Q: The target is a DNA-binding protein from an unclassified Bradyrhizobium, possibly just one domain of it.

Target sequence: MIDLIEGADGIAKFLFGEDTQRLRRQVYHLAESHDLPAFKIGNKLYARKARLAEWIEARENEAPSA

Starting antibody Fv, numbered sequentially along each chain: VH: QVQLQESGPGLVKPSETLSLTCTVSGGSVSSGFYFWGWIRQPPGKGLEWIGSILGEENTFYNPSLKSRVTISVDTSKNQFSLKMNSMTAADTAVYYCARAIISVSSSDPSVLSYKINYWGQGTLVTVSS VL: QSALTQPPSVSGAPGQRVAISCTGSSANVELALNVHWYQQLPRTAPKLLIYGNKKRPSGVPDRFSGSQSGTSASLVITGLQPEDEADYFCQSREGSTVQPVFGTGTKVTVL

Predicted complex (target, then binder):
């Protein structure tokens, strides 16, 4: 329940340890091009920490992007 | 499948700028998912992270080196580069380029860390007159 | 300032067990929660050996294992073989950043 991350800034902080305008753009890119599991409520982006961890785990074992 | 190859001079004079390039094959430097980084190792000593770049514009630098380091990407050549100003004898080291990805802990999936899964062969840079 | 501390060296005879500790400061508990290990054979680049404290990449023998407890992580080599003679580095993150911090390194000598 409390694992909800609010905003692209929150997601950037979780993934990269930093929240900059450039990293927020990177979050949107990952959501569009690499299936980062985020969803919108109104105008705002949200993600679940557990879903982000699953998404990372699925990708960390491999494989260069072809 | 991913291969990384460092290129650049092996000898640099004191106070001059080091310029190294890493050529990436088997993957795209501009994917926006992987961190492309530089790590160095003085002879007989440990590893020191210099910095990395994510995508084309998101740079991360070791605070102790930040004032004299620049990392950039050339997507047309599928390369990323290191420039380090004001070289001294203390900067003599083997320089590695590397690819990293965010990784999760097996004990706490919310604790993330870089995992360096590909390393170049390394290139020795000596700073000497 | 705060680094991951490793013993400078450990040794063992072929077939024996050696363990390498990797300890962060108490102020950096997260430093020990997501640890990767690299093997550096003589005159070669490091390669990933263990990640996420205890996961093995494909091709790494099961005689290499990792664990974590408190502010410390450990790499264990069982059935020590002559080709395991190398330097071993732990690596994690510093504080809240995901950026890497390396341990001081451990030389494993096979007697």
């Amino acid at each position: 329940m409390i694992d909800l991350i609010e905003g692209a800034d929150g997601i950037a902080k979780f993934l990269f340890g930093e929240d900059t305008q450039r990293l927020r753009r990177q979050v949107y890119h990952l959501a569009e091009s690499h299936d980062l599991p985020a969803f919108k409520i109104g105008n705002k982006l949200y993600a679940r920490k557990a879903r982000l961890a699953e998404w990372i785990e699925a990708r960390e074992n491999e494989a260069p992007s072809a | 499948q991913v291969q990384l190859q460092e290129s650049g001079p092996g000898l640099v004079k004191p106070s001059e700028t080091l310029s190294l390039t890493c050529t990436v094959s088997g993957g795209s430097v501009s994917s926006g998912f992987y961190f492309w980084g530089w790590i160095r190792q003085p002879p007989g000593k440990g590893l020191e992270w210099i910095g990395s770049i994510l995508g084309e514009e998101n740079t991360f630098y070791n605070p102790s080196l930040k004032s004299r380091v620049t990392i950039s990407v050339d997507t047309s050549k599928n390369q990323f580069s290191l420039k380090m100003n004001s070289m001294t004898a203390a900067d003599t080291a083997v320089y590695y380029c590397a690819r990293a990805i965010i990784s999760v802990s097996s004990s706490d999936p919310s604790v993330l860390s870089y995992k360096i899964n590909y390393w170049g062969q390394g290139t020795l840079v000596t700073v000497s007159s | 300032q705060s680094a991951l501390t490793q013993p400078p060296s450990v040794s063992g005879a072929p077939g024996q067990r050696v363990a390498i500790s990797c300890t962060g400061s108490s102020a950096n508990v997260e430093l020990a929660l997501n640890v990767h290990w690299y093997q550096q054979l003589p005159r070669t680049a490091p390669k990933l050996l263990i990640y996420g404290n205890k996961k093995r990449p494909s091709g790494v023998p099961d005689r290499f294992s990792g664990s974590q407890s408190g502010t410390s992580a450990s790499l264990v080599i069982t059935g020590l073989q002559p080709e395991d003679e190398a330097d071993y580095f732990c690596q994690s993150r510093e504080g809240s950043t995901v950026q890497p911090v390396f341990g001081t390194g451990t030389k494993v000598t096979v007697l």

A: None of these binders has been made or assayed; all structures and binding effects are predictions.

Q: The first round combines heavy-chain G32Y+V104Y+S110W with light-chain V98Y. G32's backbone hydrogen-bonds to target Q26, V104 packs on target A53, I56 and E57 and bonds to E60, S110 grazes the target, and V98 rests on target F16. What happens?

A: The modelled interface deteriorates. Every new ring finds contacts, but heavy-chain Y104 keeps only target E57 from the valine's partners. That loss may matter, though no mutation is isolated.

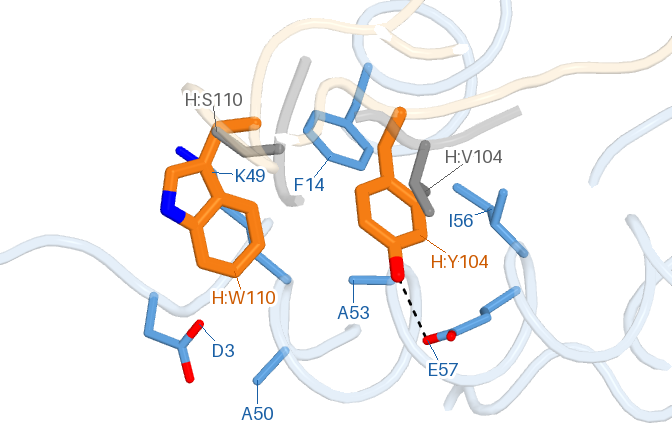
Heavy-chain V104Y+S110W near target F14, K49, I56 and E57, with old side chains gray, new ones orange and target residues blue. Dashes in these pictures mark polar contacts in a single prediction; the description keeps to bonds found in a majority of the models.

Q: What about heavy-chain K115I, in CDR-H3? The lysine lies against target E60 and hydrogen-bonds to its backbone.

A: The modelled interface deteriorates. Isoleucine makes no lasting contact, probably because it lacks lysine's reach and charged tip.

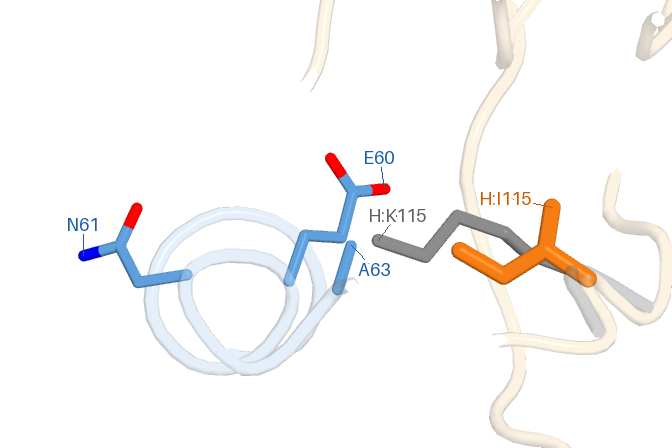
Heavy-chain K115I beside target E60, N61 and A63.

Q: Heavy-chain N58, in CDR-H2, sits against target R22 and L23. How does N58F fare?

A: The modelled interface deteriorates sharply. The binder can no longer be placed reliably, so crowding by the ring is only a guess.

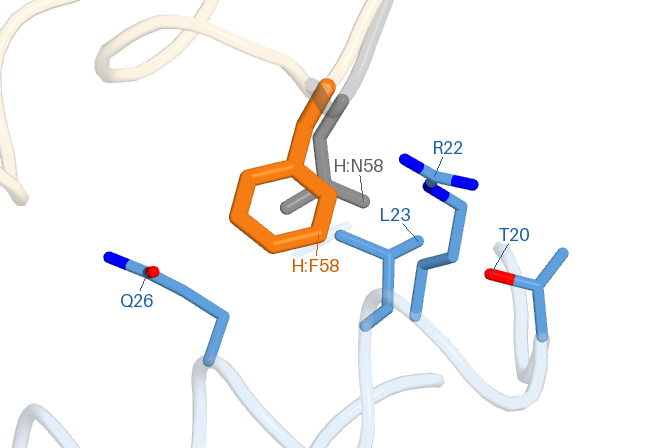
Heavy-chain N58F beside target R22, L23 and Q26.

Q: Light-chain Y51F changes a framework tyrosine that packs on target E60 and hydrogen-bonds to N61. The result?

A: The modelled interface holds steady. Phenylalanine keeps the packing without the bond, suggesting the hydroxyl is dispensable. The parent sequence stays.

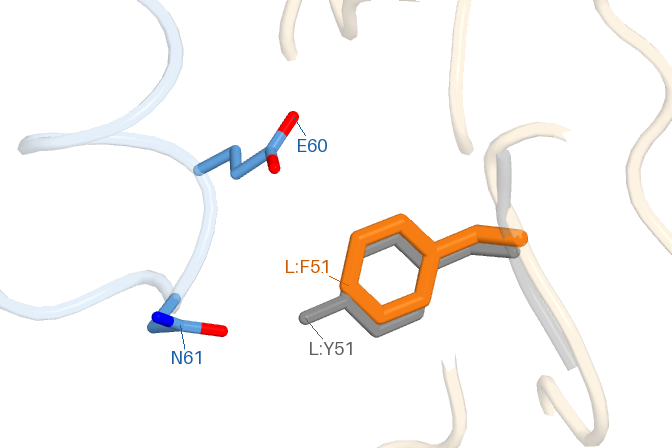
Light-chain Y51F beside target E60 and N61.

Q: And light-chain L31Y, at a CDR-L1 position with no stable target contact?

A: The modelled interface is essentially unchanged. Tyrosine finds no partner either, and is not kept.

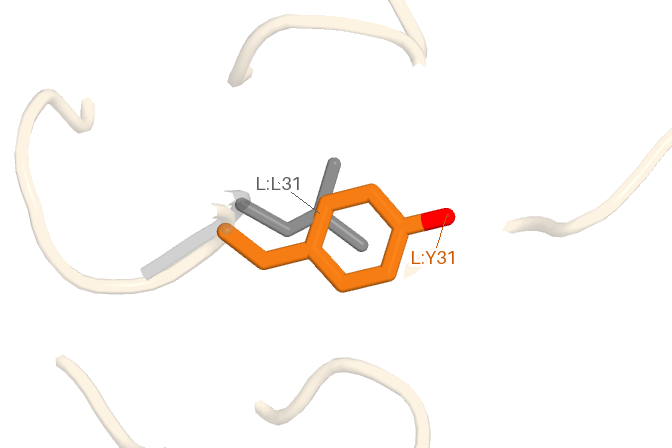
Light-chain L31Y, with no target residue close enough to show.

Q: Next is heavy-chain I101V+I102Y+S103N with light-chain S96D. I102 packs on target L15, F16 and I56, S103 hydrogen-bonds to target E60, and the others only brush the target.

A: Together they make the modelled interface deteriorate. Heavy-chain Y102 bonds to target L15's backbone but leaves I56, while heavy-chain N103 and light-chain K55 lose their bonds to target E60. A looser hold on that helix may be responsible.

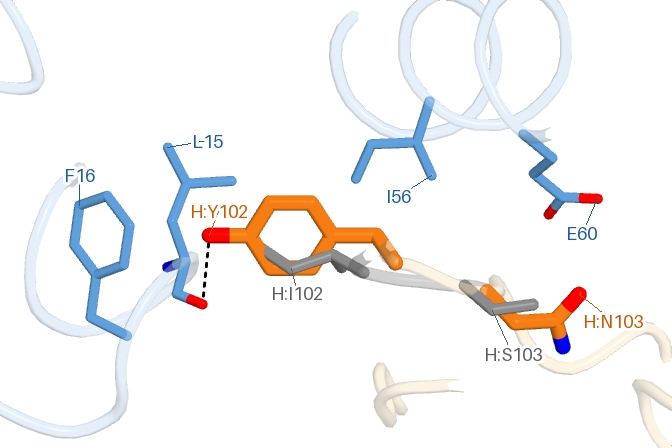
Heavy-chain I102Y+S103N near target L15, F16, I56 and E60.

Q: What does light-chain V98S do? This CDR-L3 valine leans on target F16.

A: The modelled interface improves, and this becomes the parent sequence. Serine only skims target F16 and G17, so its contacts don't explain the gain. A small polar residue may suit the edge of that loop.

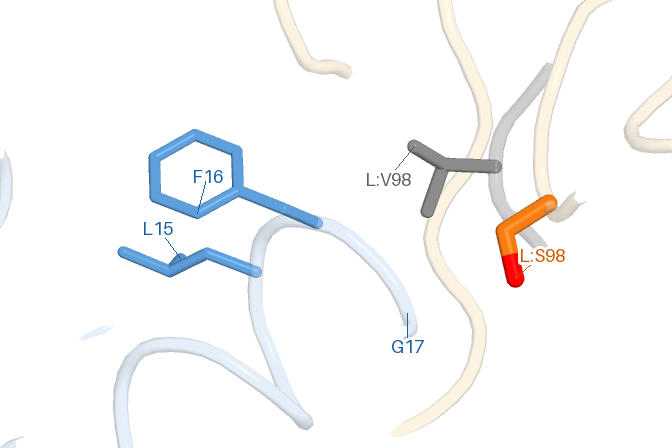
Light-chain V98S beside target L15, F16 and G17.

Q: Heavy-chain N117, in CDR-H3, has no regular target partner. Does N117D matter?

A: The modelled interface stays about level. Aspartate also remains unengaged, and is not carried forward.

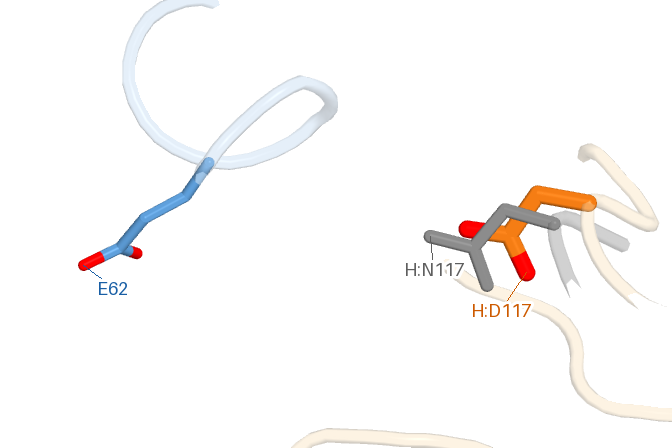
Heavy-chain N117D near target E62.

Q: And heavy-chain Y114S, where the tyrosine just grazes target L15 and F16?

A: Little changes in the modelled interface. Serine loses that faint contact, so the ring apparently adds little. The parent sequence stands.

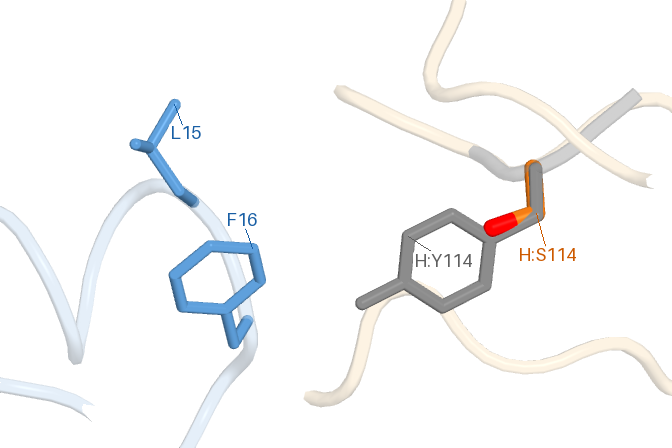
Heavy-chain Y114S near target L15 and F16.

Q: Heavy-chain K115F replaces the lysine holding target E60. What follows?

A: A large deterioration of the modelled interface. The ring hardly reaches target E60, and heavy-chain S103 loses its bond there too. As with isoleucine, a hydrophobic side chain seems a poor substitute at this acidic site.

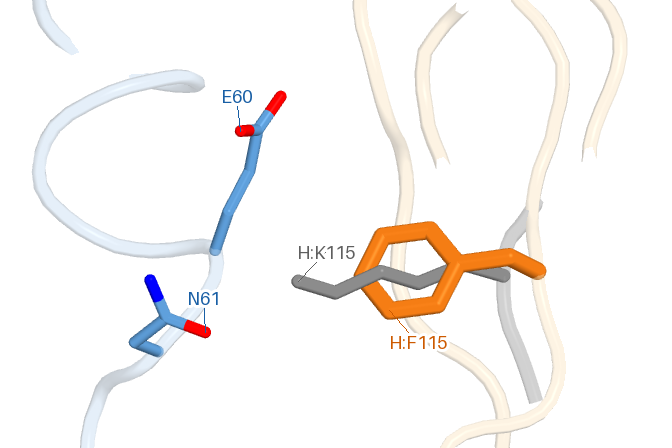
Heavy-chain K115F beside target E60 and N61.

Q: How about heavy-chain I102L, where isoleucine contacts target L15, F16 and I56?

A: The modelled interface improves, giving a new parent sequence. Leucine keeps target L15 and I56, while new hydrogen bonds join heavy-chain N58 to target Q26 and light-chain R93 to target L15's backbone. Moving the side chain's branch point may let the loops settle better.

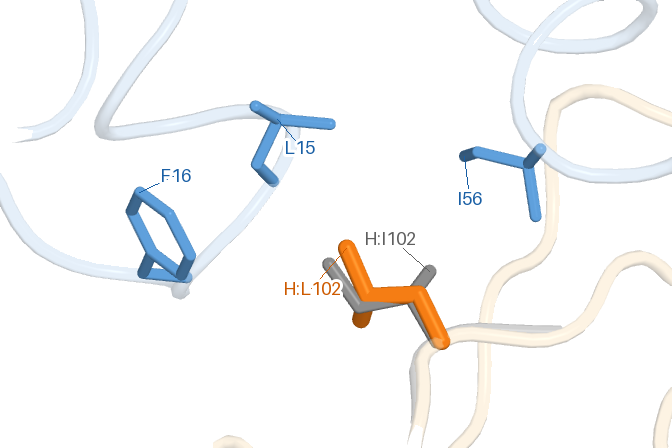
Heavy-chain I102L beside target L15, F16 and I56.

Q: Light-chain R93W changes the CDR-L3 arginine now bonded to target L15's backbone. What happens?

A: Here the modelled interface deteriorates greatly. Tryptophan makes no steady contact, probably being unable to mimic arginine's long, flexible reach.

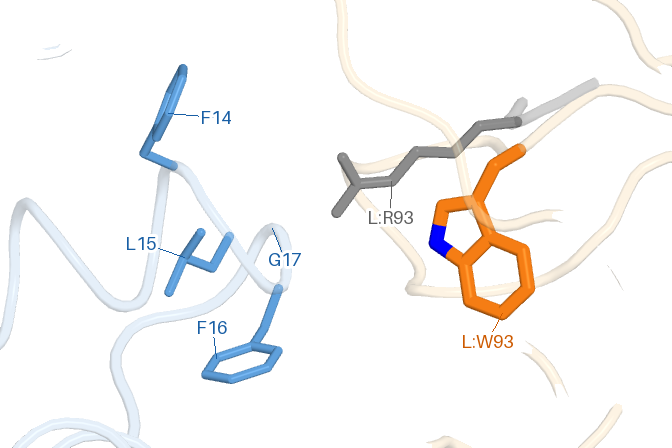
Light-chain R93W near target F14, L15, F16 and G17.

Q: Now heavy-chain G32D+R99L+L112V with light-chain P100L. G32's backbone bonds to target Q26, R99 forms a salt bridge with target E62, L112 packs on target F14, L15 and I56, and P100 has no steady contact.

A: The modelled interface improves, and all four enter the parent sequence. Heavy-chain D32 keeps the backbone bond and takes over bonds to target H29 and H34 from heavy-chain S31. Heavy-chain V112 retains leucine's partners, and light-chain L100 stays unengaged. The target's tail gains contacts: heavy-chain L99 and V2 pack on its P64, and heavy-chain S28 and Y34 bond to its backbone. Histidine pairing and tail binding could both help, but the credit can't be divided.

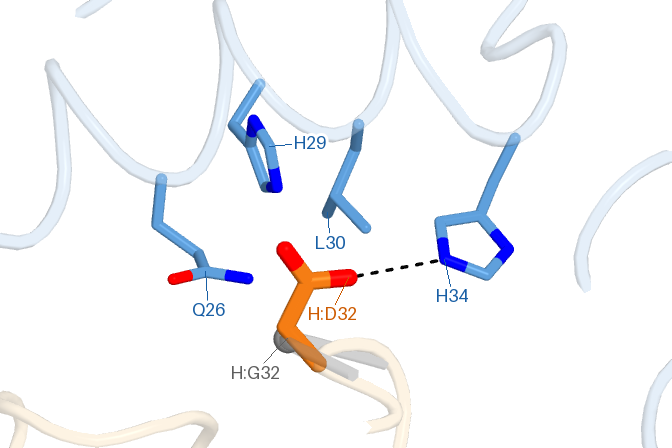
Heavy-chain G32D beside target Q26, H29, L30 and H34.

Q: What of heavy-chain L99R+S103T+S110G with light-chain K55R? L99 rests on target P64, S103 on E60, S110 grazes target F14, and K55 forms salt bridges with target E57 and E60.

A: This time the modelled interface deteriorates. Light-chain R55 keeps the bridges and heavy-chain T103 bonds to target E60, but heavy-chain R99 finds no partner and several tail contacts vanish, a plausible cause.

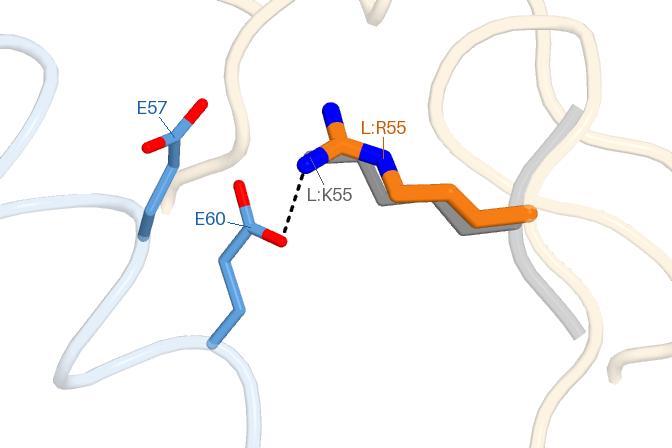
Light-chain K55R beside target E57 and E60.

Q: Then heavy-chain D32Y+L54Q+V112D with light-chain R93N. D32 bonds to target Q26, H29 and H34, L54 packs on target F16 and Q26, V112 on target F14, L15 and I56, and R93 bonds to target L15.

A: The modelled interface deteriorates. Heavy-chain Y32 packs without bonding, Q54 keeps only target F16, and heavy-chain D112 only target F14; light-chain N93 loses contact. A charge beside hydrophobic residues is one suspect among several.

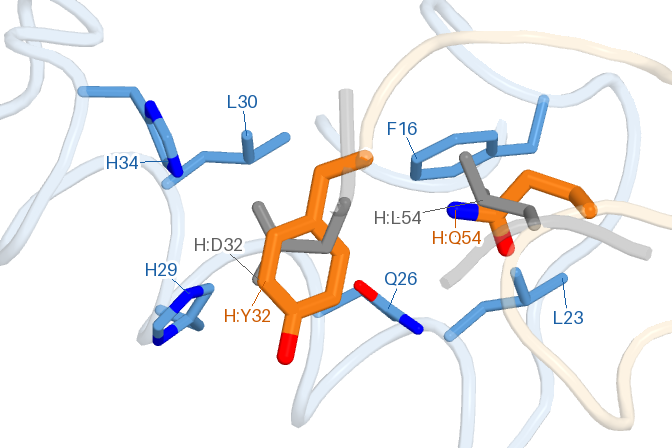
Heavy-chain D32Y+L54Q near target F16, Q26, H29 and H34.

Q: And heavy-chain Y118P, whose tyrosine lightly touches target A63?

A: The modelled interface deteriorates. Proline grazes target A66, while heavy-chain S28 and Y34 lose bonds to the tail. Proline may distort the base of CDR-H3, disturbing its neighbors.

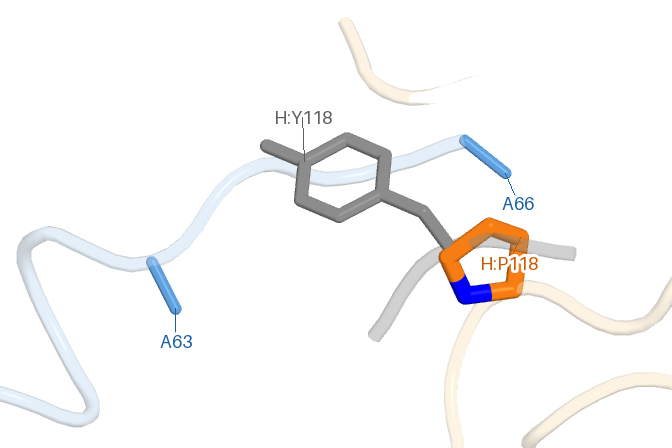
Heavy-chain Y118P near target A63 and A66.

Q: Consider heavy-chain F33W+I101K+N117T with light-chain T97H. F33 packs on target L30, H34, W55 and R59, I101 on target E60, N117 now bonds to E60's backbone, and T97 skims the target's F16 loop.

A: The combination makes the modelled interface deteriorate. Heavy-chain W33 keeps its partners and K101 bonds to the target backbone, but heavy-chain T117 disengages and light-chain S98 loses a bond to target E18. The cause remains unclear.

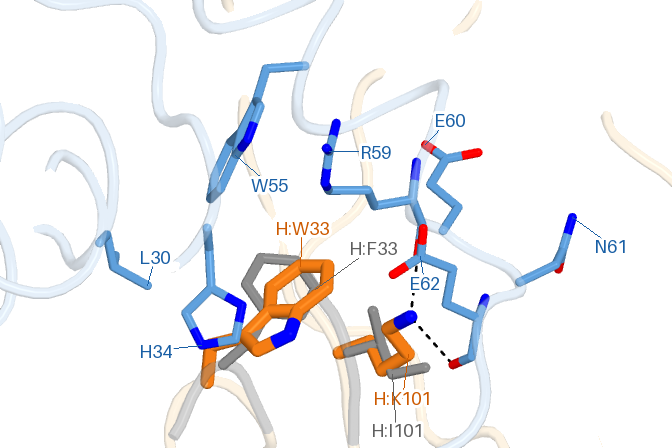
Heavy-chain F33W+I101K near target H34, W55, R59 and E62.

Q: What about heavy-chain Y34K+Y118F with light-chain R93Y+T97S? Y34 packs along target E62 to P64 and bonds to their backbone, R93 bonds to target L15, and Y118 and T97 touch only lightly.

A: The modelled interface deteriorates severely. Heavy-chain K34 gains a salt bridge to target E62, F118 packs on the tail, and light-chain Y93 bonds to target F16's backbone. However, heavy-chain V2, S28 and L99 lose tail contacts. Losing the tyrosine's broad support or the arginine's bond could explain it.

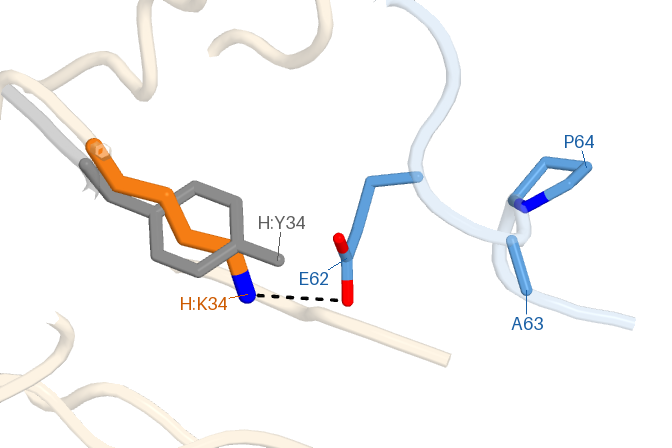
Heavy-chain Y34K beside target E62, A63 and P64.

Q: Which design is best overall?

A: The one carrying heavy-chain G32D+R99L+I102L+L112V and light-chain V98S+P100L, whose modelled interface improves greatly over the start.

Final sequence: VH: QVQLQESGPGLVKPSETLSLTCTVSGGSVSSDFYFWGWIRQPPGKGLEWIGSILGEENTFYNPSLKSRVTISVDTSKNQFSLKMNSMTAADTAVYYCALAILSVSSSDPSVVSYKINYWGQGTLVTVSS VL: QSALTQPPSVSGAPGQRVAISCTGSSANVELALNVHWYQQLPRTAPKLLIYGNKKRPSGVPDRFSGSQSGTSASLVITGLQPEDEADYFCQSREGSTSQLVFGTGTKVTVL

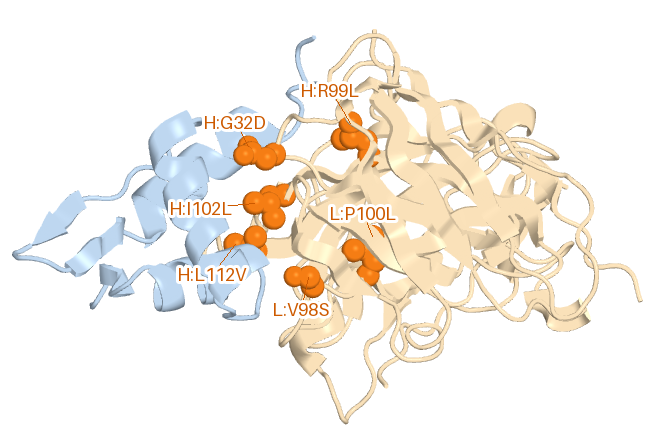
The final complex, target pale blue and binder pale orange, with side chains that differ from the start as orange spheres.

Q: What does this target want from a binder?

A: The predictions favor aliphatic side chains at heavy-chain 102, 104 and 112 against the target's hydrophobic F14, L15 and I56 patch, with heavy-chain F33 against target W55. They favor lysines at heavy-chain 115 and light-chain 55 near target E60, arginine at light-chain 93, asparagine at heavy-chain 58 and serine at light-chain 98. On evidence from combined mutations only, they also favor heavy-chain D32 at the target's histidines and heavy-chain Y34 and L99 along its tail.

They disfavor hydrophobic replacements at heavy-chain 115, proline at heavy-chain 118, and bulky rings at heavy-chain 58 or light-chain 93, even though larger side chains might seem to offer more contact.